The target was a GrpB family protein from an uncultured Campylobacter species, possibly a single domain of it. Its site combined a helical face rich in phenylalanine, a pocket with polar side chains, and a hydrophobic patch near the N-terminus.

Target sequence: MSNKLLSMSLQELWRLFPIRLVPHDPRWGEYFRQEREILRGLLQDHGEIKIHHIGSTAVRGIWAKPIVDILIECSDIAAAKQRLIEAGYLVMSEKGSRCSLNKGYTEAGFAERVFHVHLRNFGDADEIFFRDFLRANADIAERY

Starting minibinder, 66 residues: RLRNAQLFGFKVKTDPETGERYIKALFQTEDGLKVYRLDPSGITEDFDEDFAEETLENFDPFNFYF

Modelled complex:
Amino acid sequence: MSNKLLSMSLQELWRLFPIRLVPHDPRWGEYFRQEREILRGLLQDHGEIKIHHIGSTAVRGIWAKPIVDILIECSDIAAAKQRLIEAGYLVMSEKGSRCSLNKGYTEAGFAERVFHVHLRNFGDADEIFFRDFLRANADIAERY
Amino acid sequence: RLRNAQLFGFKVKTDPETGERYIKALFQTEDGLKVYRLDPSGITEDFDEDFAEETLENFDPFNFYF
Repeated sequence: MSNKLLSMSLQELWRLFPIRLVPHDPRWGEYFRQEREILRGLLQDHGEIKIHHIGSTAVRGIWAKPIVDILIECSDIAAAKQRLIEAGYLVMSEKGSRCSLNKGYTEAGFAERVFHVHLRNFGDADEIFFRDFLRANADIAERY
Repeated sequence: RLRNAQLFGFKVKTDPETGERYIKALFQTEDGLKVYRLDPSGITEDFDEDFAEETLENFDPFNFYF
């Protein structure tokens, strides 16, 4: 990872990586499926994992940040984190046992495909319920 | 009610009277920070200052996906 990116403040990072809402793009589902297969390969020796498309890009009909959020339930978060770092992911945050990483943050800004990967213990996945709730309750999702 | 509101976080809860799961969520609205209950019947305000404080303290805009 570039030393410049690591030394930047949160305010400097927000200026380089602005977050904007855009209409739903059906290509996000395809980007998720392609990245899911890469992640399965990277973590093939990790034991049981479950990989989910979450966040606003997983819900049709709402405006979304153009960042594909992926939730991975796994038993050894530290080992999974290390494998993703070796494959070029950058650690974005760690809190308790949770770890989040990104791919597609460059020194020139966002790449065309931007991913957040959230490593979680099994069952630590309220985001899946929220996604399913929004998909099933379109009138509430449209208000959002 | 939630037009143009920014979501800061949520948790899945279980209603002790019905056993049904629902979403407790914190939004920044034009009238300030509000906690809401979301379920299939709609959106209702839920006055929970502890949830709001914890959610705001844990908010990370880079790591938030909605």

At the outset, the binder's strands lay against target Phe129, Phe130 and Phe133, while its C-terminal loop reached target Trp14 and the pocket around Asp69, His118 and Glu127. All structures and binding outcomes here were computed, not measured.

## Candidate 1

The first candidate combined p.Asn4Leu, p.Asp39Arg, p.Phe62Trp and p.Phe64Ser. Binder Asn4 had no steady contact, and Asp39 grazed target Phe133 and Ile140. In the binder's C-terminal loop, Phe62 rested on target Leu10, Leu13, Trp14 and Phe17, and the Phe64 backbone hydrogen-bonded to target Lys65.

The prediction flagged a possible affinity gain, making this the running best. Trp62 covered the same patch, though without the former backbone bond to target His116, and Ser64 kept its bond. Leu4 reached target Arg143 and Tyr144. Added hydrophobic surface may have helped, but no edit could be credited alone.

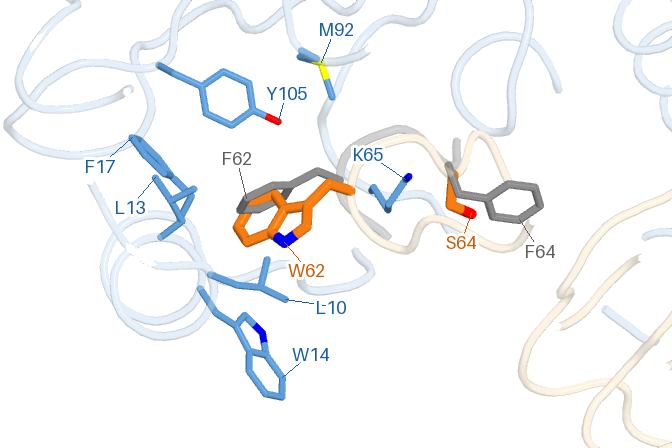
Edits p.Phe62Trp and p.Phe64Ser near target Trp14, Phe17 and Lys65, with old side chains gray, new ones orange and target residues blue. Throughout, dashed lines are the polar contacts of just the one model drawn; only those that persist from model to model count as bonds in the text.

## Candidate 2

The edit p.Asp60Thr changed a loop residue that brushed target Ser93. Its predicted effect on binding was about null, and the running best stood. Thr60 made no steady contact, suggesting that this position contributed little.

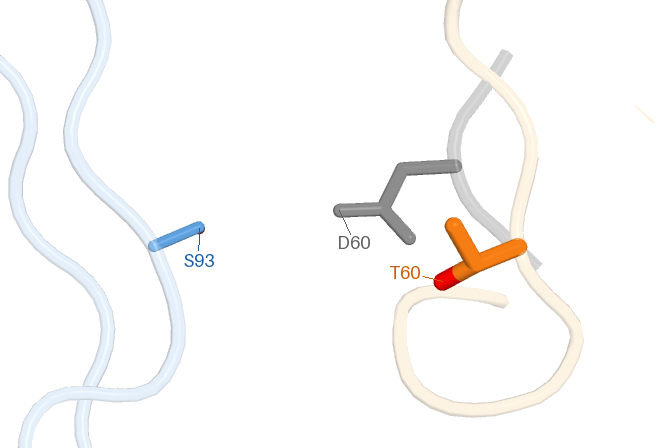
Edit p.Asp60Thr beside target Ser93.

## Candidate 3

On the second strand, p.Arg21Trp replaced an arginine lying against target Phe129. This binder underperformed the running best in predicted binding and was dropped. It could not be placed reliably; perhaps the rigid indole fitted poorly where a flexible chain had lain.

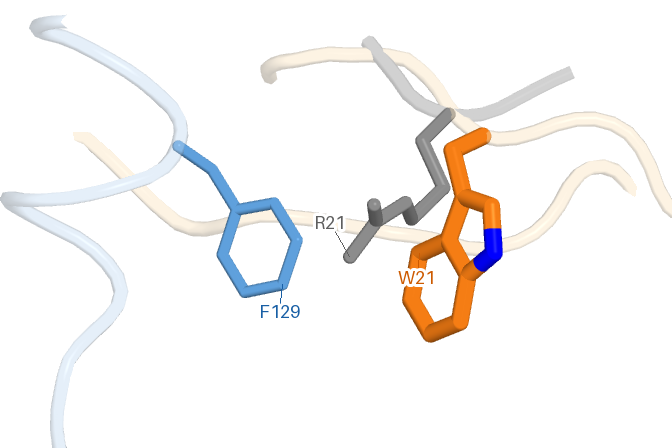
Edit p.Arg21Trp beside target Phe129.

## Candidate 4

Here p.Glu17Asp altered a loop residue without steady contacts, and p.Phe27Leu removed a second-strand ring touching target Tyr144. The pair was flagged for a possible gain in computed affinity and carried forward.

Neither new residue held a target contact. Elsewhere, binder Tyr65 gained hydrogen bonds to target Ser56 and Glu127, while binder Leu4 lost its backbone bond to target Arg143. Any benefit was probably indirect.

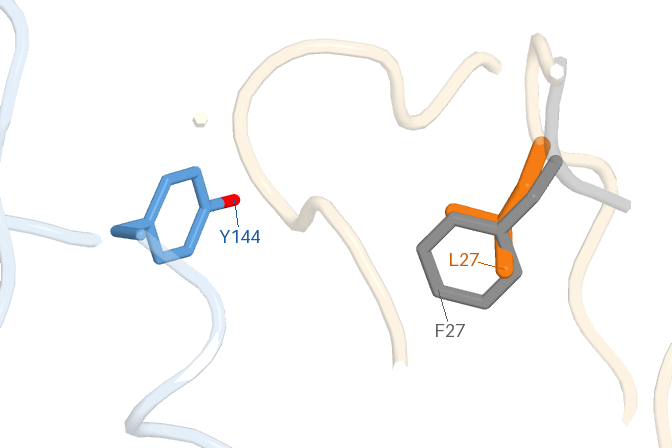
Edit p.Phe27Leu beside target Tyr144.

## Candidate 5

This candidate carried p.Leu2Ala, p.Arg3Lys, p.Lys11Thr and p.Ile23Leu. Binder Leu2 and Arg3 skimmed target Arg143, Lys11 skimmed target Asp126, and second-strand Ile23 nestled among target Phe129, Phe130 and Phe133.

The predicted effect on binding was strongly unfavorable, and the edits were discarded. No dependable arrangement emerged. Losing isoleucine's shape in the aromatic cluster was a plausible cause, but was never tested alone.

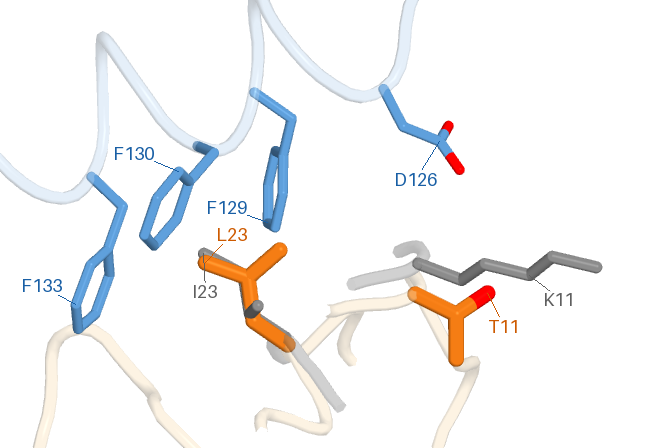
Edits p.Ile23Leu and p.Lys11Thr with target Asp126, Phe129, Phe130 and Phe133.

## Candidate 6

The edit p.Tyr65Phe removed a hydroxyl from the C-terminal loop. Tyr65 had sat against target Ile54, Asp69 and His118, hydrogen-bonding to Arg120 and Glu127. This binder outperformed the running best in modelled binding and replaced it.

Phe65 lay instead against target Gly55, Phe130 and Leu134, and binder Pro61 regained target Trp14. The more hydrophobic surroundings probably suited a ring without a hydroxyl.

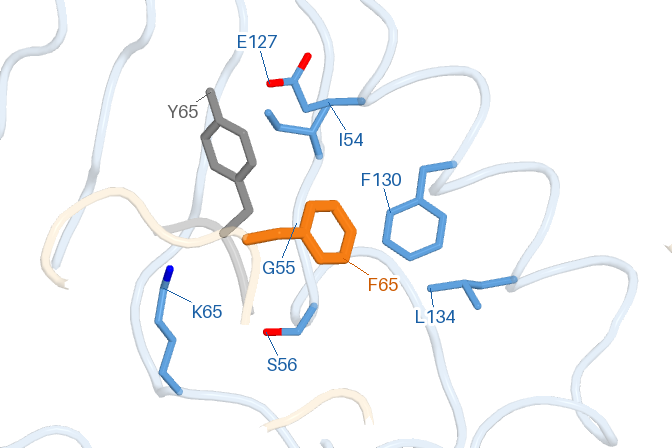
Edit p.Tyr65Phe among target Ile54, Gly55, Glu127, Phe130 and Leu134.

## Candidate 7

The edits p.Val12Leu, p.Arg21Leu, p.Leu38Phe and p.Pro40Glu came together. Binder Val12 and Arg21 had touched target Phe129, while binder Leu38 and Pro40 had touched target Phe133.

Modelling flagged a large possible affinity loss, so none was kept. The binder's position became uncertain. Bulkier residues and a new charge may have disrupted the fit against the aromatic helix.

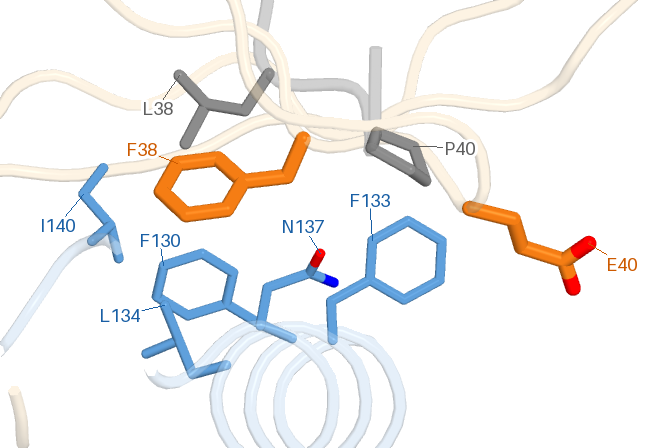
Edits p.Leu38Phe and p.Pro40Glu near target Phe130, Phe133 and Asn137.

## Candidate 8

On the first strand, p.Phe8Lys replaced a ring with no lasting target contact. The expected effect on binding was favorable, and the edit joined the running best.

Lys8 made no steady contact either, although binder Trp62 gained packing against target Ile19 and a hydrogen bond to the target Phe17 backbone. Contacts at the edited position did not explain the gain.

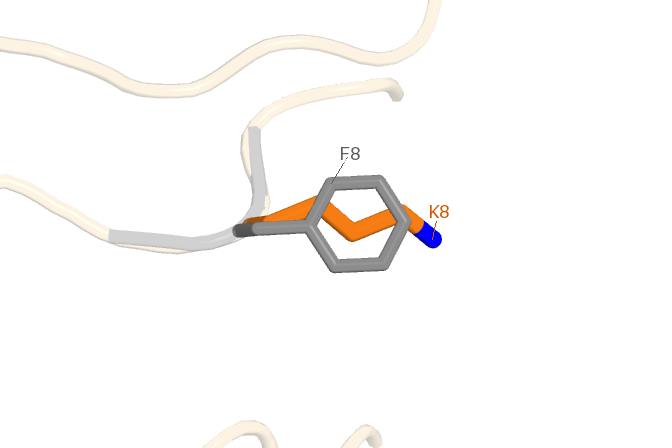
Edit p.Phe8Lys, with no target residue close enough to draw.

## Candidate 9

The edit p.Val12His changed a first-strand valine that touched target Asp126 and Phe129, its backbone bonding to Asp126. This binder fell far below the running best in predicted binding and was set aside.

His12 kept the backbone bond and added another hydrogen bond to target Asp126, but binder Trp62 lost its newly gained contacts. The extra bond apparently could not substitute for compact nonpolar packing.

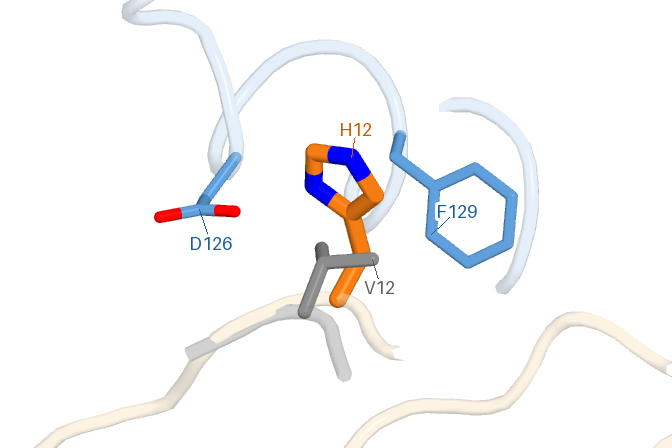
Edit p.Val12His beside target Asp126 and Phe129.

## Candidate 10

This candidate combined p.Lys11Pro, p.Pro61Ile, p.Ser64Asp and p.Phe65His. The old residues had, respectively, grazed target Asp126, touched Trp14, bonded to Lys65, and lain against Gly55, Ser56, Phe130 and Leu134.

A large possible affinity loss was predicted, and the running best stayed. No trustworthy complex showed why, though proline lacks a backbone amide hydrogen and may have disturbed the first strand.

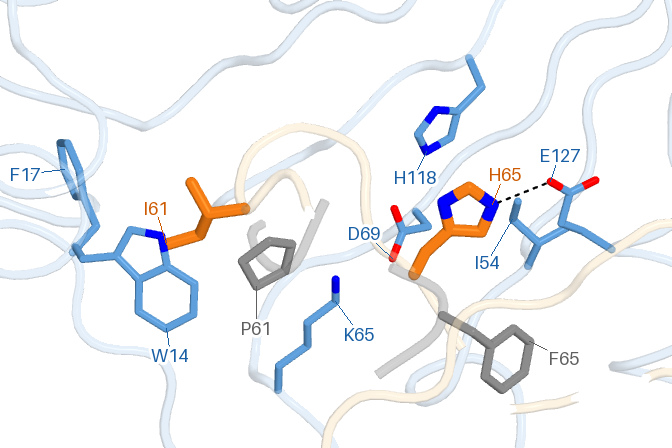
Edits p.Phe65His and p.Pro61Ile with target Trp14, Ile54, Asp69 and His118.

## Candidate 11

Tried alone, p.Leu38Phe enlarged a third-strand residue resting on target Phe133. Its computed effect on binding was unfavorable, so leucine remained.

Phe38 also reached target Phe130, but the binder's N-terminus lost contacts with target Asp139, Ile140 and Ala141. The ring may have gained local packing at the expense of that neighboring segment.

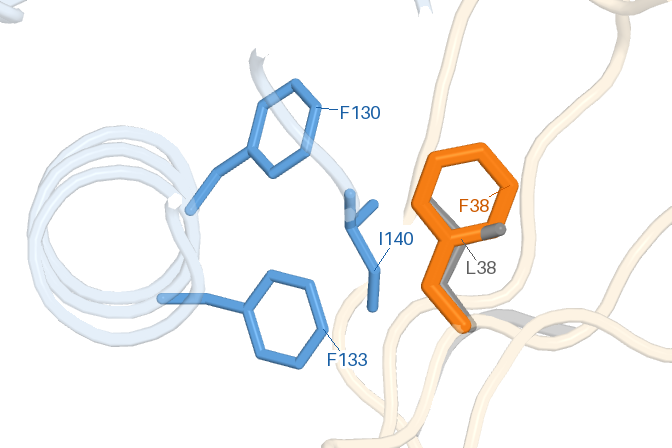
Edit p.Leu38Phe near target Phe130, Phe133 and Ile140.

## Candidate 12

The edit p.Pro40Gln replaced a loop proline that leaned on target Phe133. This binder roughly matched the running best in predicted binding and was not adopted. Gln40 only brushed target Phe133 and Asn137, so the proline's packing seemed dispensable.

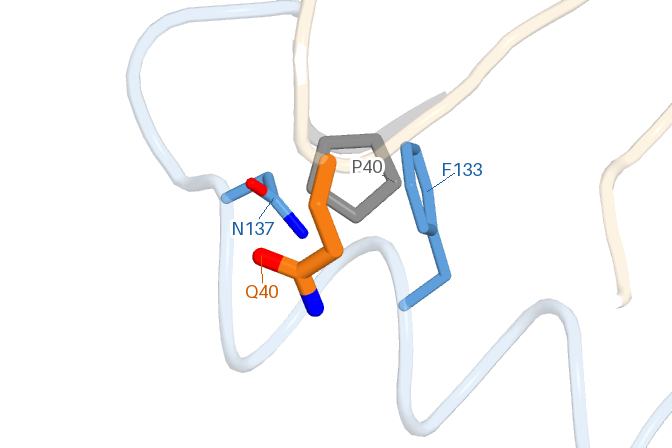
Edit p.Pro40Gln beside target Phe133 and Asn137.

## Candidate 13

At the N-terminus, p.Arg1Glu reversed the charge of a residue that touched target Asp139 and bonded to the Ala141 backbone. The prediction flagged a possible affinity loss, and arginine stayed.

Glu1 merely grazed target Arg143. Binder Leu2 lost its backbone bonds, and binder Arg3 its salt bridge to target Glu142. Repulsion from this acidic target loop was a likely reason.

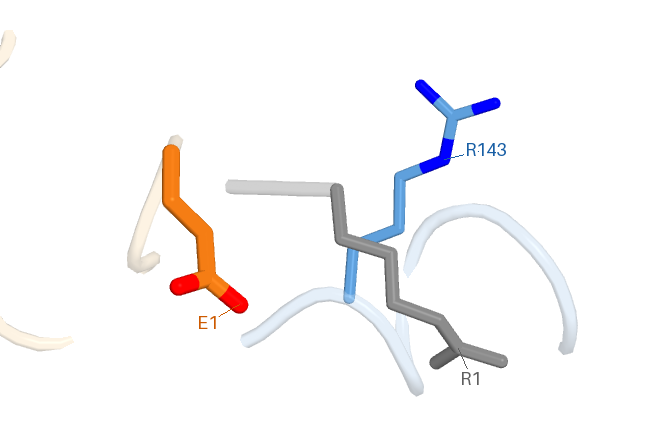
Edit p.Arg1Glu near target Arg143, with the old binder laid onto the new pose.

## Candidate 14

The edit p.Phe65Tyr restored the hydroxyl to a ring lying against target Gly55, Ser56, Phe130 and Leu134. The predicted effect on binding was favorable, giving a new running best.

Tyr65 returned to the pocket and bonded to target Arg120 and Glu127, while binder Phe66 took over target Gly55, Phe130 and Leu134. Filling both sites may have helped. Yet the opposite edit had also been favored, before p.Phe8Lys, and the contacts did not resolve that reversal.

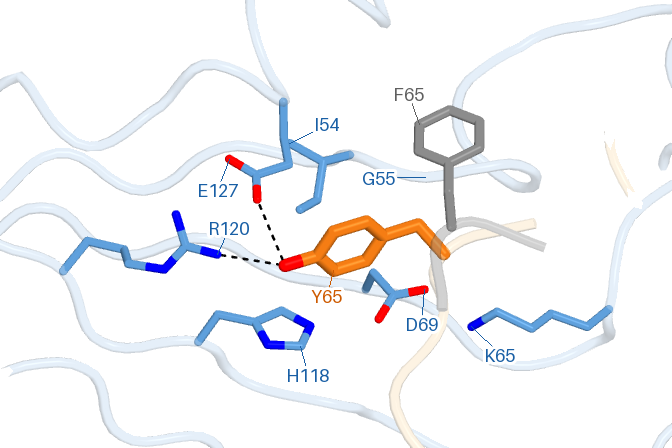
Edit p.Phe65Tyr among target Asp69, His118, Arg120 and Glu127.

## Candidate 15

Here the edits were p.Leu2Val, p.Phe10Gly, p.Val12Tyr and p.Trp62Gln. Binder Leu2 had paired with the backbone of target Ile140 and Glu142. Phe10 had covered target Asp126, Glu127 and Phe130, Val12 had touched target Phe129, and Trp62 had occupied the target Trp14 patch.

This binder greatly underperformed the running best in expected binding and was dropped. Its placement was unresolved. Removing large aromatic side chains from separate patches probably contributed.

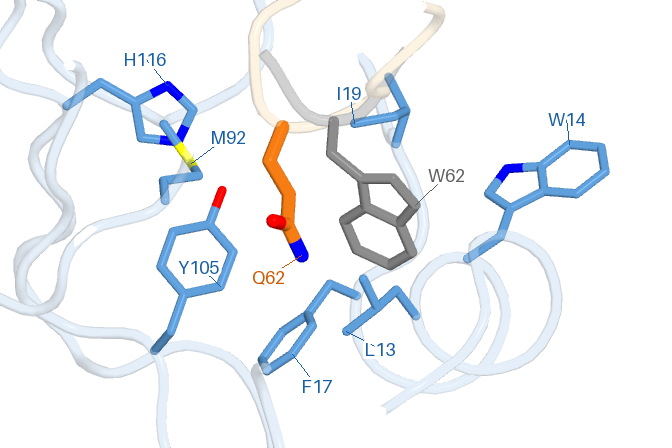
Edit p.Trp62Gln near target Leu13, Trp14, Phe17 and Tyr105.

## Candidate 16

This candidate carried p.Arg21Met, p.Ile23Trp, p.Pro40Val and p.Phe66Ser. The first three positions had faced the target's phenylalanine cluster, and terminal Phe66 had contacted target Gly55, Ser56, Ile62, Phe130 and Leu134.

The set was flagged for a large possible loss of computed affinity and discarded. Without a reliable pose, crowding by Trp23 and loss of the terminal ring remained only plausible explanations.

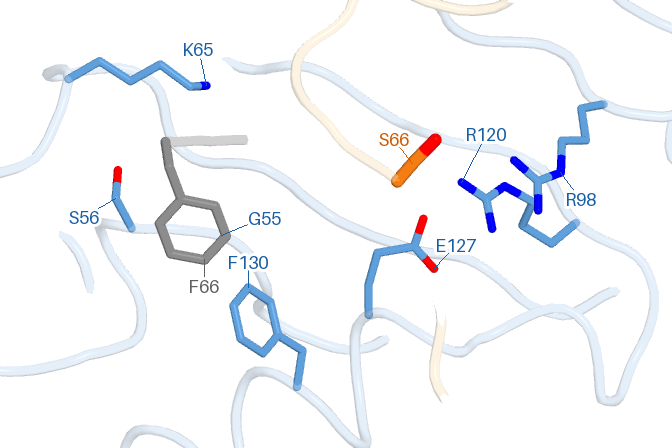
Edit p.Phe66Ser near target Gly55, Ser56 and Phe130, with the variant laid onto the earlier design's pose.

## Candidate 17

The edit p.Leu2Glu put an acid where the binder's backbone paired with target Ile140 and Glu142. Its predicted effect on binding was strongly unfavorable, and leucine was retained. The binder could not be positioned with confidence. As with p.Arg1Glu, the acidic target loop may have repelled the new charge.

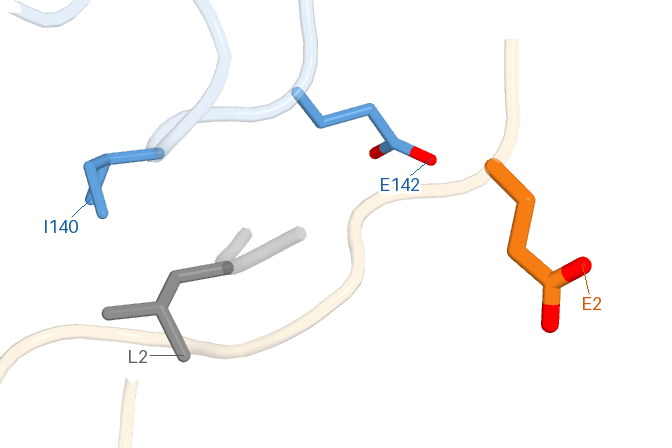
Edit p.Leu2Glu near target Ile140 and Glu142, with the variant laid onto the earlier design's pose.

## What the predictions favored

Candidate 14 was the overall best, with a confidently modelled interface and far better predicted binding than the start. It carried p.Asn4Leu, p.Phe8Lys, p.Glu17Asp, p.Phe27Leu, p.Asp39Arg, p.Phe62Trp and p.Phe64Ser.

Final sequence: RLRLAQLKGFKVKTDPDTGERYIKALLQTEDGLKVYRLRPSGITEDFDEDFAEETLENFDPWNSYF

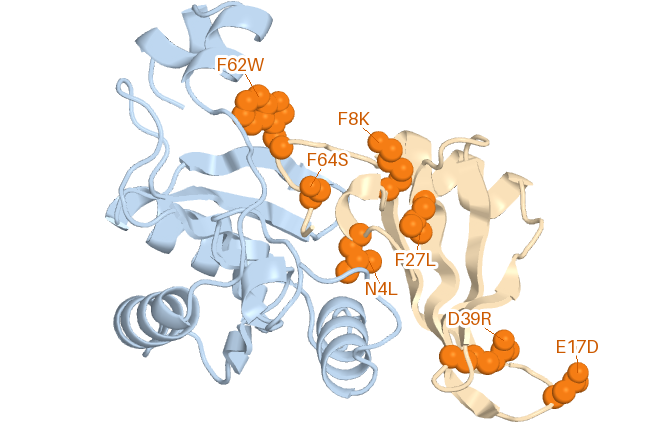
The final complex, with the target pale blue, the binder pale orange and side chains that differ from the start as orange spheres.

Against the target's phenylalanine-rich helix, the predictions favored closely fitted nonpolar packing from binder Phe10, Val12, Ile23 and Leu38, alongside the flexible Arg21. In the binder's C-terminal loop, they favored aromatic rings: Trp62 on the target Trp14 patch, Phe66 against target Phe130 and Leu134, and Tyr65 in the polar pocket, although phenylalanine also served at position 65 by packing differently. At the N-terminus, they favored binder Arg1 and Arg3 facing target Asp139 and Glu142, with the binder's Leu2 backbone paired to that loop.

The predictions disfavored acids at binder positions 1 and 2, and rings at positions 12, 21 and 38, even when the new ring added a contact.